# Side-chain swaps in a minibinder against a DUF2750 protein

The starting design is an 89-residue minibinder that lays its first helix across loops and strands of the target, flanked by its second and third helices. The target is a DUF2750 domain-containing protein from Gammaproteobacteria, or possibly one domain of it. All structures and binding outcomes here are computed, not measured.

Target: MTVELIGDRKFIHTIRDQDGVWVLLAGKEVYALPAECGRALPVWASSDEAEGFARKLNHQNNWSPVFVPLSNFLGTAWLGSPASQITDVLASPKYGHEALTYSAEELHAKLKT

Starting design: MSYEERRERAQREFERMVRIFAYAFLALFLDLKRTRDEERRREIRADIAGLRATFRMRVREALATGFISEELVRRLEERYRKFLRRALQ

Structure prediction before any mutation:
Amino acid sequence: MTVELIGDRKFIHTIRDQDGVWVLLAGKEVYALPAECGRALPVWASSDEAEGFARKLNHQNNWSPVFVPLSNFLGTAWLGSPASQITDVLASPKYGHEALTYSAEELHAKLKT
Amino acid sequence: MSYEERRERAQREFERMVRIFAYAFLALFLDLKRTRDEERRREIRADIAGLRATFRMRVREALATGFISEELVRRLEERYRKFLRRALQ
């Protein structure tokens, strides 16, 4: 069993248990990376993890952790519609390190059950 | 699990691994591009170097399994090199 499988279970369990995810916002802007066909959205299981990542970023924007309830995250503003253009989700990334990545469709399906 | 099933799984996991590293590199390259402070730039370059070393080790490990060919590695690296170039424009 790989570390990725253990991390996958822990991440999904935490999100369901707390009923949501943390993202980074600066005003109305959501921190995201380009993806091949849309955007890759980093999300965190805790505000502390999100804050740690934000501290490493270039401070031209004031990125702050914001909690997104799970019902909203699965809704049309986030994973529930292609209109958001979110195609990939990075699970609790640490600055400068590889992070478990889901397709948005894959994560939506895992969280909806 | 059959040999063919294990080979296919290993290839999918390797493709996912390369994508994971591509996003980690992209975050660092974008941050470097936006950073003017020379001390901070040196720190980001060090993080890039460390990530590159980790990636090279992971590729070596993948090749050692016998399920991942040099050709697959070359194709995926070319794909993600092109992706990174476009994303950094």

On helix 1, the binder's Y23 nestles among target A35, A40, D88, L90 and T101. Helix 2 reaches the target's Y95–E98 loop, and helix 3 covers its P34–E36 loop. Each candidate makes swaps in the best design so far.

## L26M+L51S

Problem: Binder L26 rests on target P34, and L51 on target H97. Does L26M+L51S affect binding?

Solution: It seems to: predicted binding weakens sharply, with no reliable pose. Either leucine may supply nonpolar contact that its replacement cannot match.

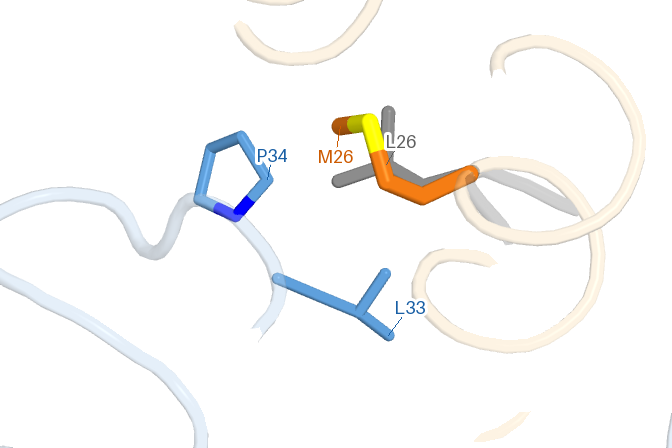
L26M beside target L33 and P34, with the old side chain gray, the new one orange and target residues blue. These views use one predicted model apiece and draw its polar contacts as dashes; the text goes by what most predictions agree on, which may be fewer bonds.

## A24H+L26V

Problem: Binder A24 grazes target H97 and E98, while L26 meets target P34. Is A24H+L26V a stronger binder?

Solution: No, it is predicted to be far weaker, and its placement is uncertain. Histidine may crowd the loop, or valine may fall short of the proline.

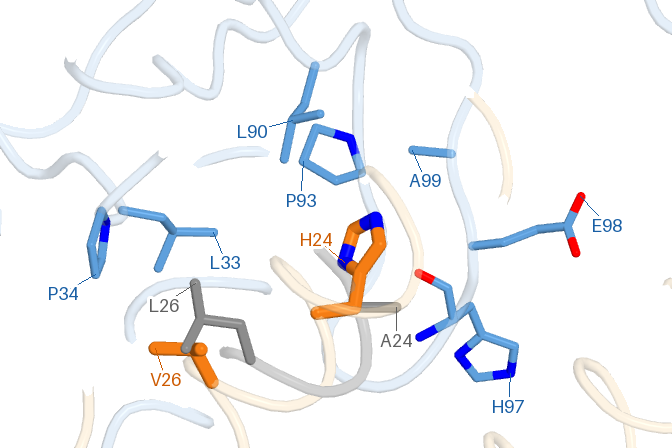
A24H+L26V near target P34, H97 and E98.

## R58K+R79K

Problem: Binder R58 and R79 form salt bridges with target E98 and E36, respectively. Does R58K+R79K help or harm?

Solution: Neither, really, in the prediction, so the arginines stay. K58 has no steady partner and K79 only brushes target E36, suggesting that neither bridge is essential.

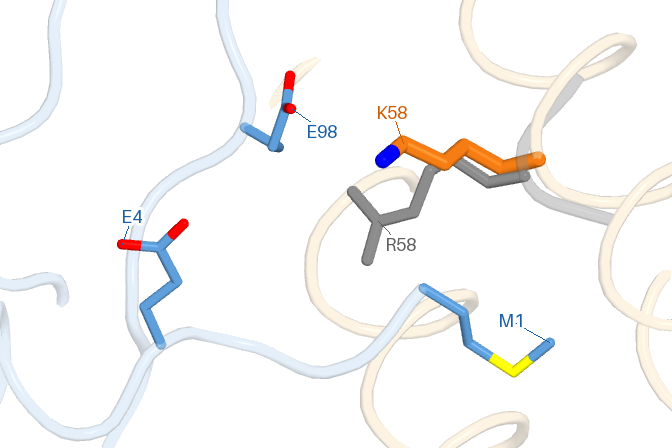
R58K with target M1, E4 and E98.

## Y23T+F83H

Problem: Binder Y23 hydrogen-bonds to target D88, and F83 covers target P34, A35 and E36. Does Y23T+F83H change binding?

Solution: Apparently so: modelled binding falls steeply, without a convincing pose. Losing tyrosine's ring or making position 83 more polar could undo the packing.

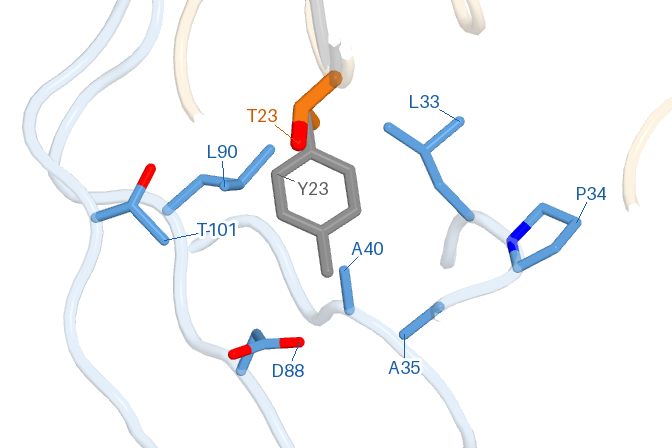
Y23T on the earlier pose, near target D88, L90 and T101.

## A24L+A27E

Problem: Binder A24 skims target H97 and E98, and A27 sits against target L33. Does A24L+A27E bind more strongly?

Solution: No, predicted binding is much weaker, with no clear docking position. Leucine may be too bulky, or glutamate may bury a charge against nonpolar surface.

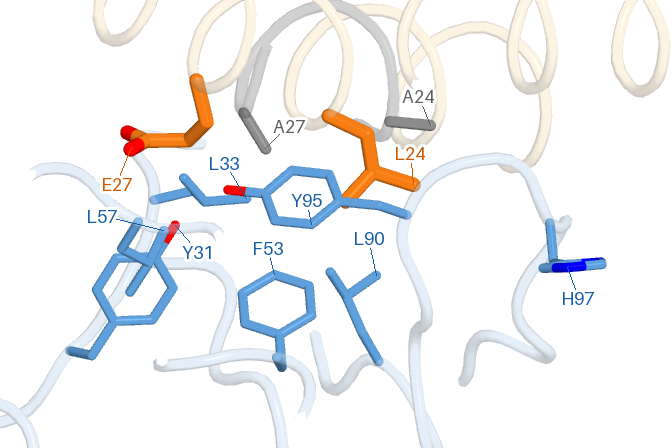
A24L+A27E near target L33, F53, Y95 and H97.

## I20E+D31N

Problem: Binder I20 touches target E98 and A99. Further along helix 1, D31 contacts target L57 and hydrogen-bonds to Y95 and the N58 backbone. Is I20E+D31N helpful or harmful?

Solution: Helpful, by prediction, and both swaps carry forward. E20 lies against target A99 and L100 and hydrogen-bonds to the A99 and T101 backbones. N31 keeps the bond to target Y95 and bonds to the K56 backbone, though binder R40 loses its own bond to Y95. The new backbone bonds may explain the gain, but neither swap can claim it alone.

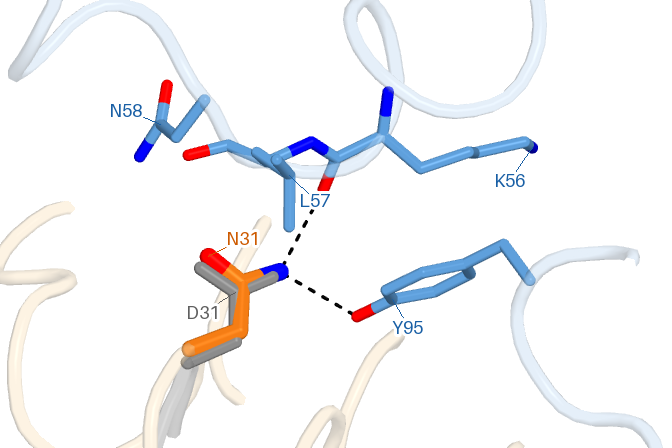
D31N with target K56, L57, N58 and Y95.

## L26K+R86Y

Problem: Binder L26 leans on target P34, while R86 on helix 3 grazes target E36. Does L26K+R86Y affect binding?

Solution: It seems to: computed binding drops heavily, and no pose is trustworthy. Lysine's charge may suit the proline poorly, though the tyrosine could also contribute.

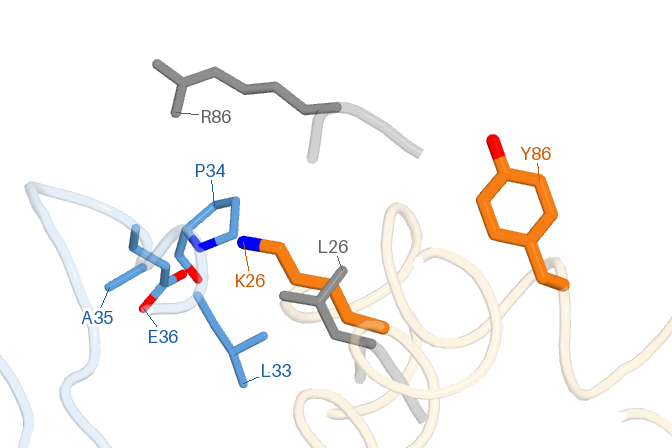
L26K+R86Y on the earlier pose, near target P34 and E36.

## A27F+F83K

Problem: Binder A27 meets target L33, and F83 spans target P34 through E36. Is A27F+F83K a stronger binder?

Solution: No, it is modelled as far weaker, with no settled placement. A ring may overfill position 27, while lysine gives up aromatic packing at 83.

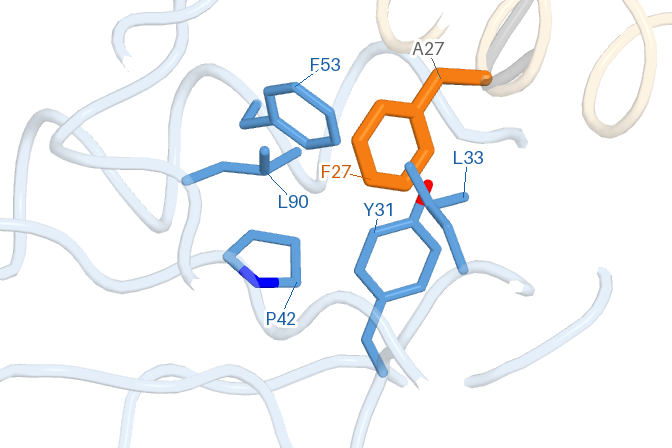
A27F on the earlier pose, near target Y31, L33 and F53.

## F21W+R79A

Problem: Binder F21 lies against target E98, and R79 pairs with target E36. Does F21W+R79A help or harm?

Solution: It harms predicted binding greatly, leaving the pose uncertain. Since R58K+R79K tolerates losing the bridge, tryptophan's bulk is a plausible cause, although alanine also removes a charge that lysine keeps.

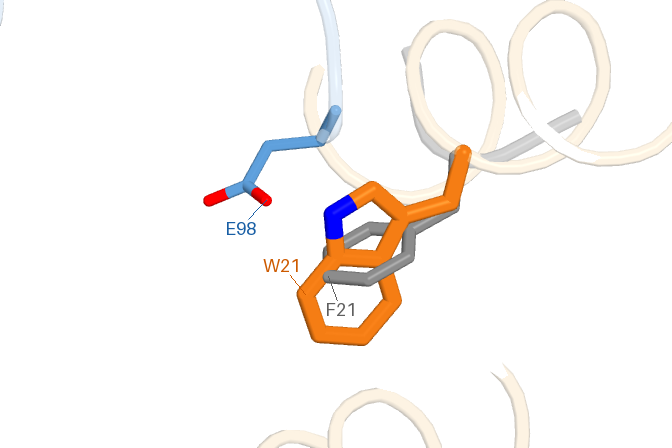
F21W on the earlier pose, beside target E98.

## A24G+L28I

Problem: Binder A24 brushes target H97 and E98, and L28 presses on target Y95 and G96. Does A24G+L28I alter binding?

Solution: Apparently: predicted binding is far weaker, with no dependable pose. Glycine and branched isoleucine both favor helices less than the residues they replace, which may unsettle helix 1.

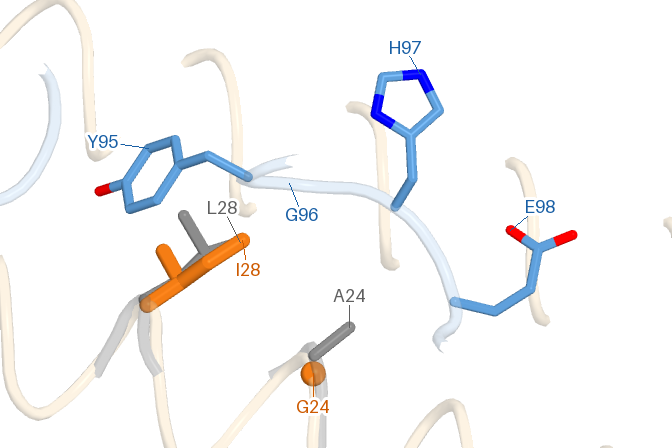
A24G+L28I on the earlier pose, along target Y95 through E98.

## Y23N+Y80N

Problem: Binder Y23 fills the patch around target D88 and L90, while Y80 skims target E36. Does Y23N+Y80N bind more tightly?

Solution: No, it is expected to bind far more weakly, and it docks unconvincingly. Asparagine is probably too small to replace the packing of one or both rings.

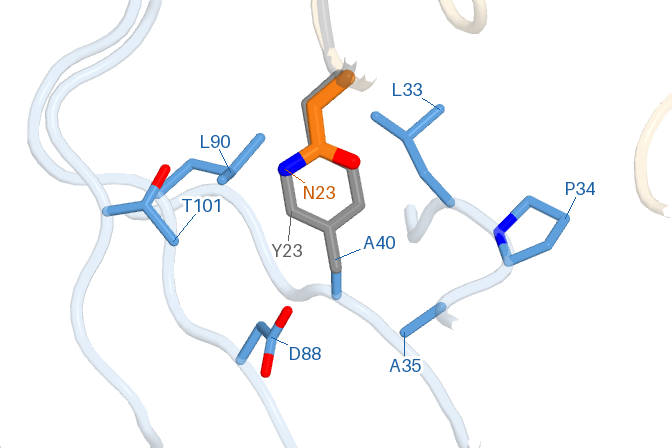
Y23N on the earlier pose, near target A35, D88 and L90.

## Y23F+N31D

Problem: Binder Y23 hydrogen-bonds to target D88, and N31 to target Y95 and the K56 backbone. Is Y23F+N31D helpful or harmful?

Solution: Very harmful, in the prediction. The binder shifts, neither new residue holds a steady contact, and F83 leaves target P34. The starting design docks with D31, so the missing tyrosine hydroxyl is the likelier cause.

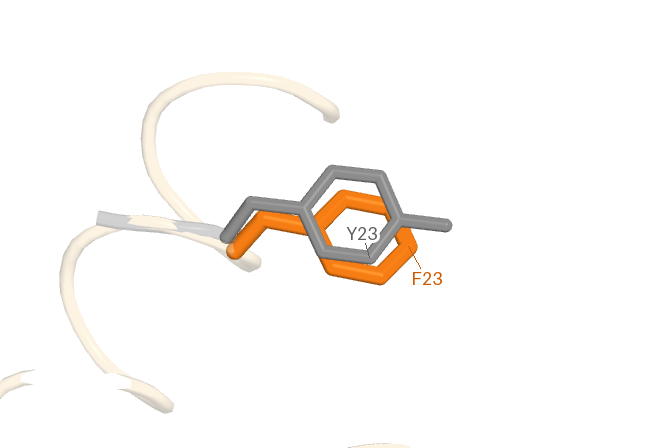
Y23F, with the earlier binder laid onto the candidate's pose.

## T35H+R79Y

Problem: Binder T35, in the loop after helix 1, touches target N58, and R79 bridges to target E36. Does T35H+R79Y affect binding?

Solution: It seems to: modelled binding weakens greatly. With no reliable pose, the contacts cannot say why.

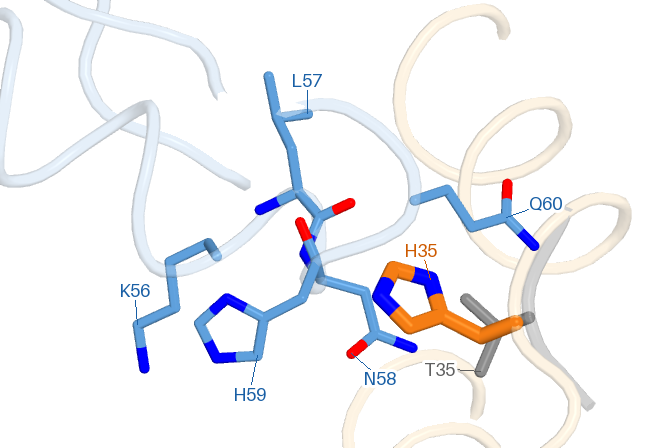
T35H on the earlier pose, near target N58 and Q60.

## R19S+I44M

Problem: Binder R19 lightly touches target D88 and T101, and I44 just reaches target Y95. Is R19S+I44M a stronger binder?

Solution: No, it is predicted to be much weaker and lacks a clear pose. Such faint contacts do not explain so large a loss.

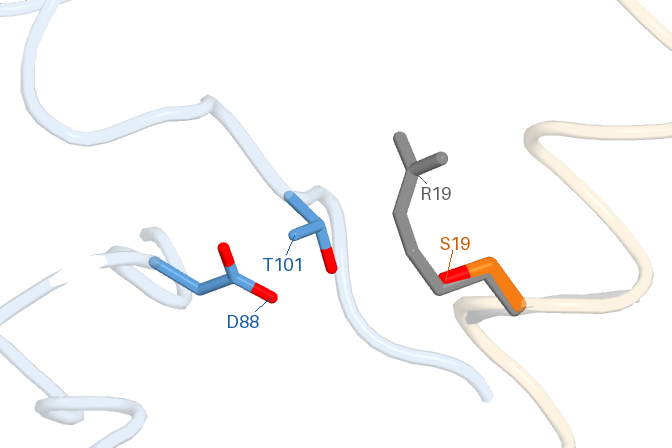
R19S on the earlier pose, beside target D88 and T101.

## R34A+T54R

Problem: Binder R34 grazes target Q60, while T54 on helix 2 has no steady target partner. Does R34A+T54R help or harm?

Solution: It helps predicted binding, and both swaps are kept. A34 settles against target Q60, R54 hydrogen-bonds to the target's G96 backbone, and binder R19 gains a salt bridge with target D88. Arginine may span a gap that threonine cannot, though the swaps are not tested separately.

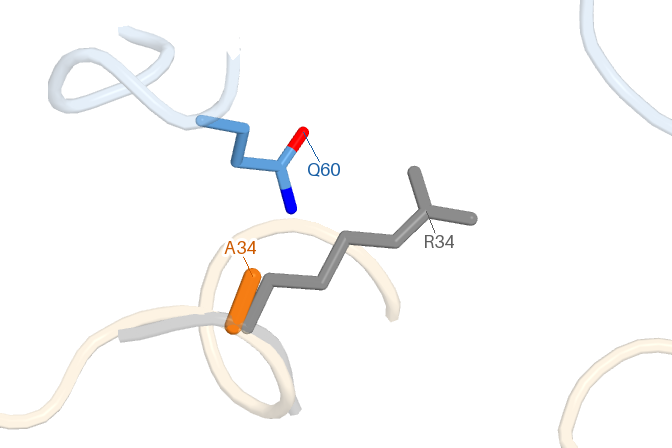
R34A beside target Q60.

## A27T+D47F

Problem: Binder A27 rests on target L33, and D47 on helix 2 brushes target Y95. Does A27T+D47F change binding?

Solution: It seems to: predicted binding improves, and both swaps stay. T27 contacts target F53 and Y95, and F47 also meets Y95. Elsewhere, binder A34 makes a backbone hydrogen bond to target N58, E43 pairs with target K56, and R54 lies against target H97. Together, the swaps may enclose the target's tyrosine more snugly.

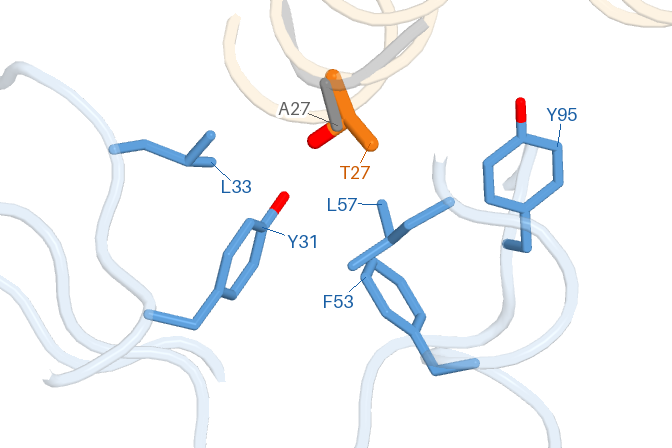
A27T among target L33, F53 and Y95.

## What this target wants from a binder

The best design overall carries I20E+A27T+D31N+R34A+D47F+T54R. It is predicted to bind far better than the start, with a confidently modelled interface.

Final design: MSYEERRERAQREFERMVREFAYAFLTLFLNLKATRDEERRREIRAFIAGLRARFRMRVREALATGFISEELVRRLEERYRKFLRRALQ

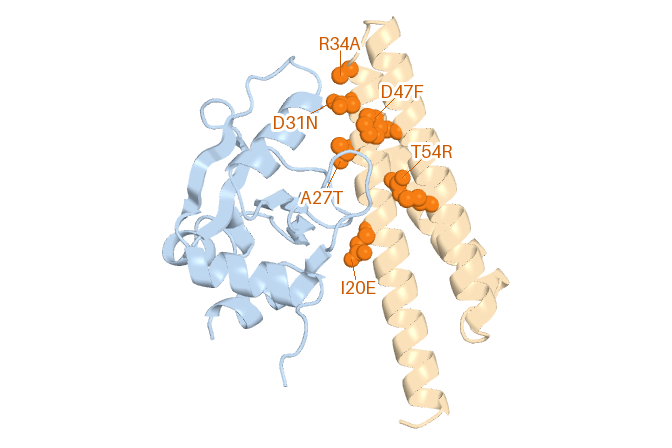
The final complex, with the target pale blue, the binder pale orange and side chains changed from the start as orange spheres.

The predictions favor an interface built on helix 1, with tyrosine at binder position 23 offering both a ring and a hydroxyl for target D88. They favor keeping nonpolar L26 and F83 against target P34, and F21, L28 and L51 along the target's Y95–E98 loop.

Around that core, the predicted gains come with side chains that hydrogen-bond to target backbone (binder E20, N31 and R54) and with packing around target Y95 (compact T27 and aromatic F47). The salt bridges from binder R58 and R79 appear less important.

The predictions discourage replacing the binder's Y23, A24, L26 or F83, or putting a large or charged residue at 27. Because every candidate pairs two swaps, these preferences for individual positions remain inferences.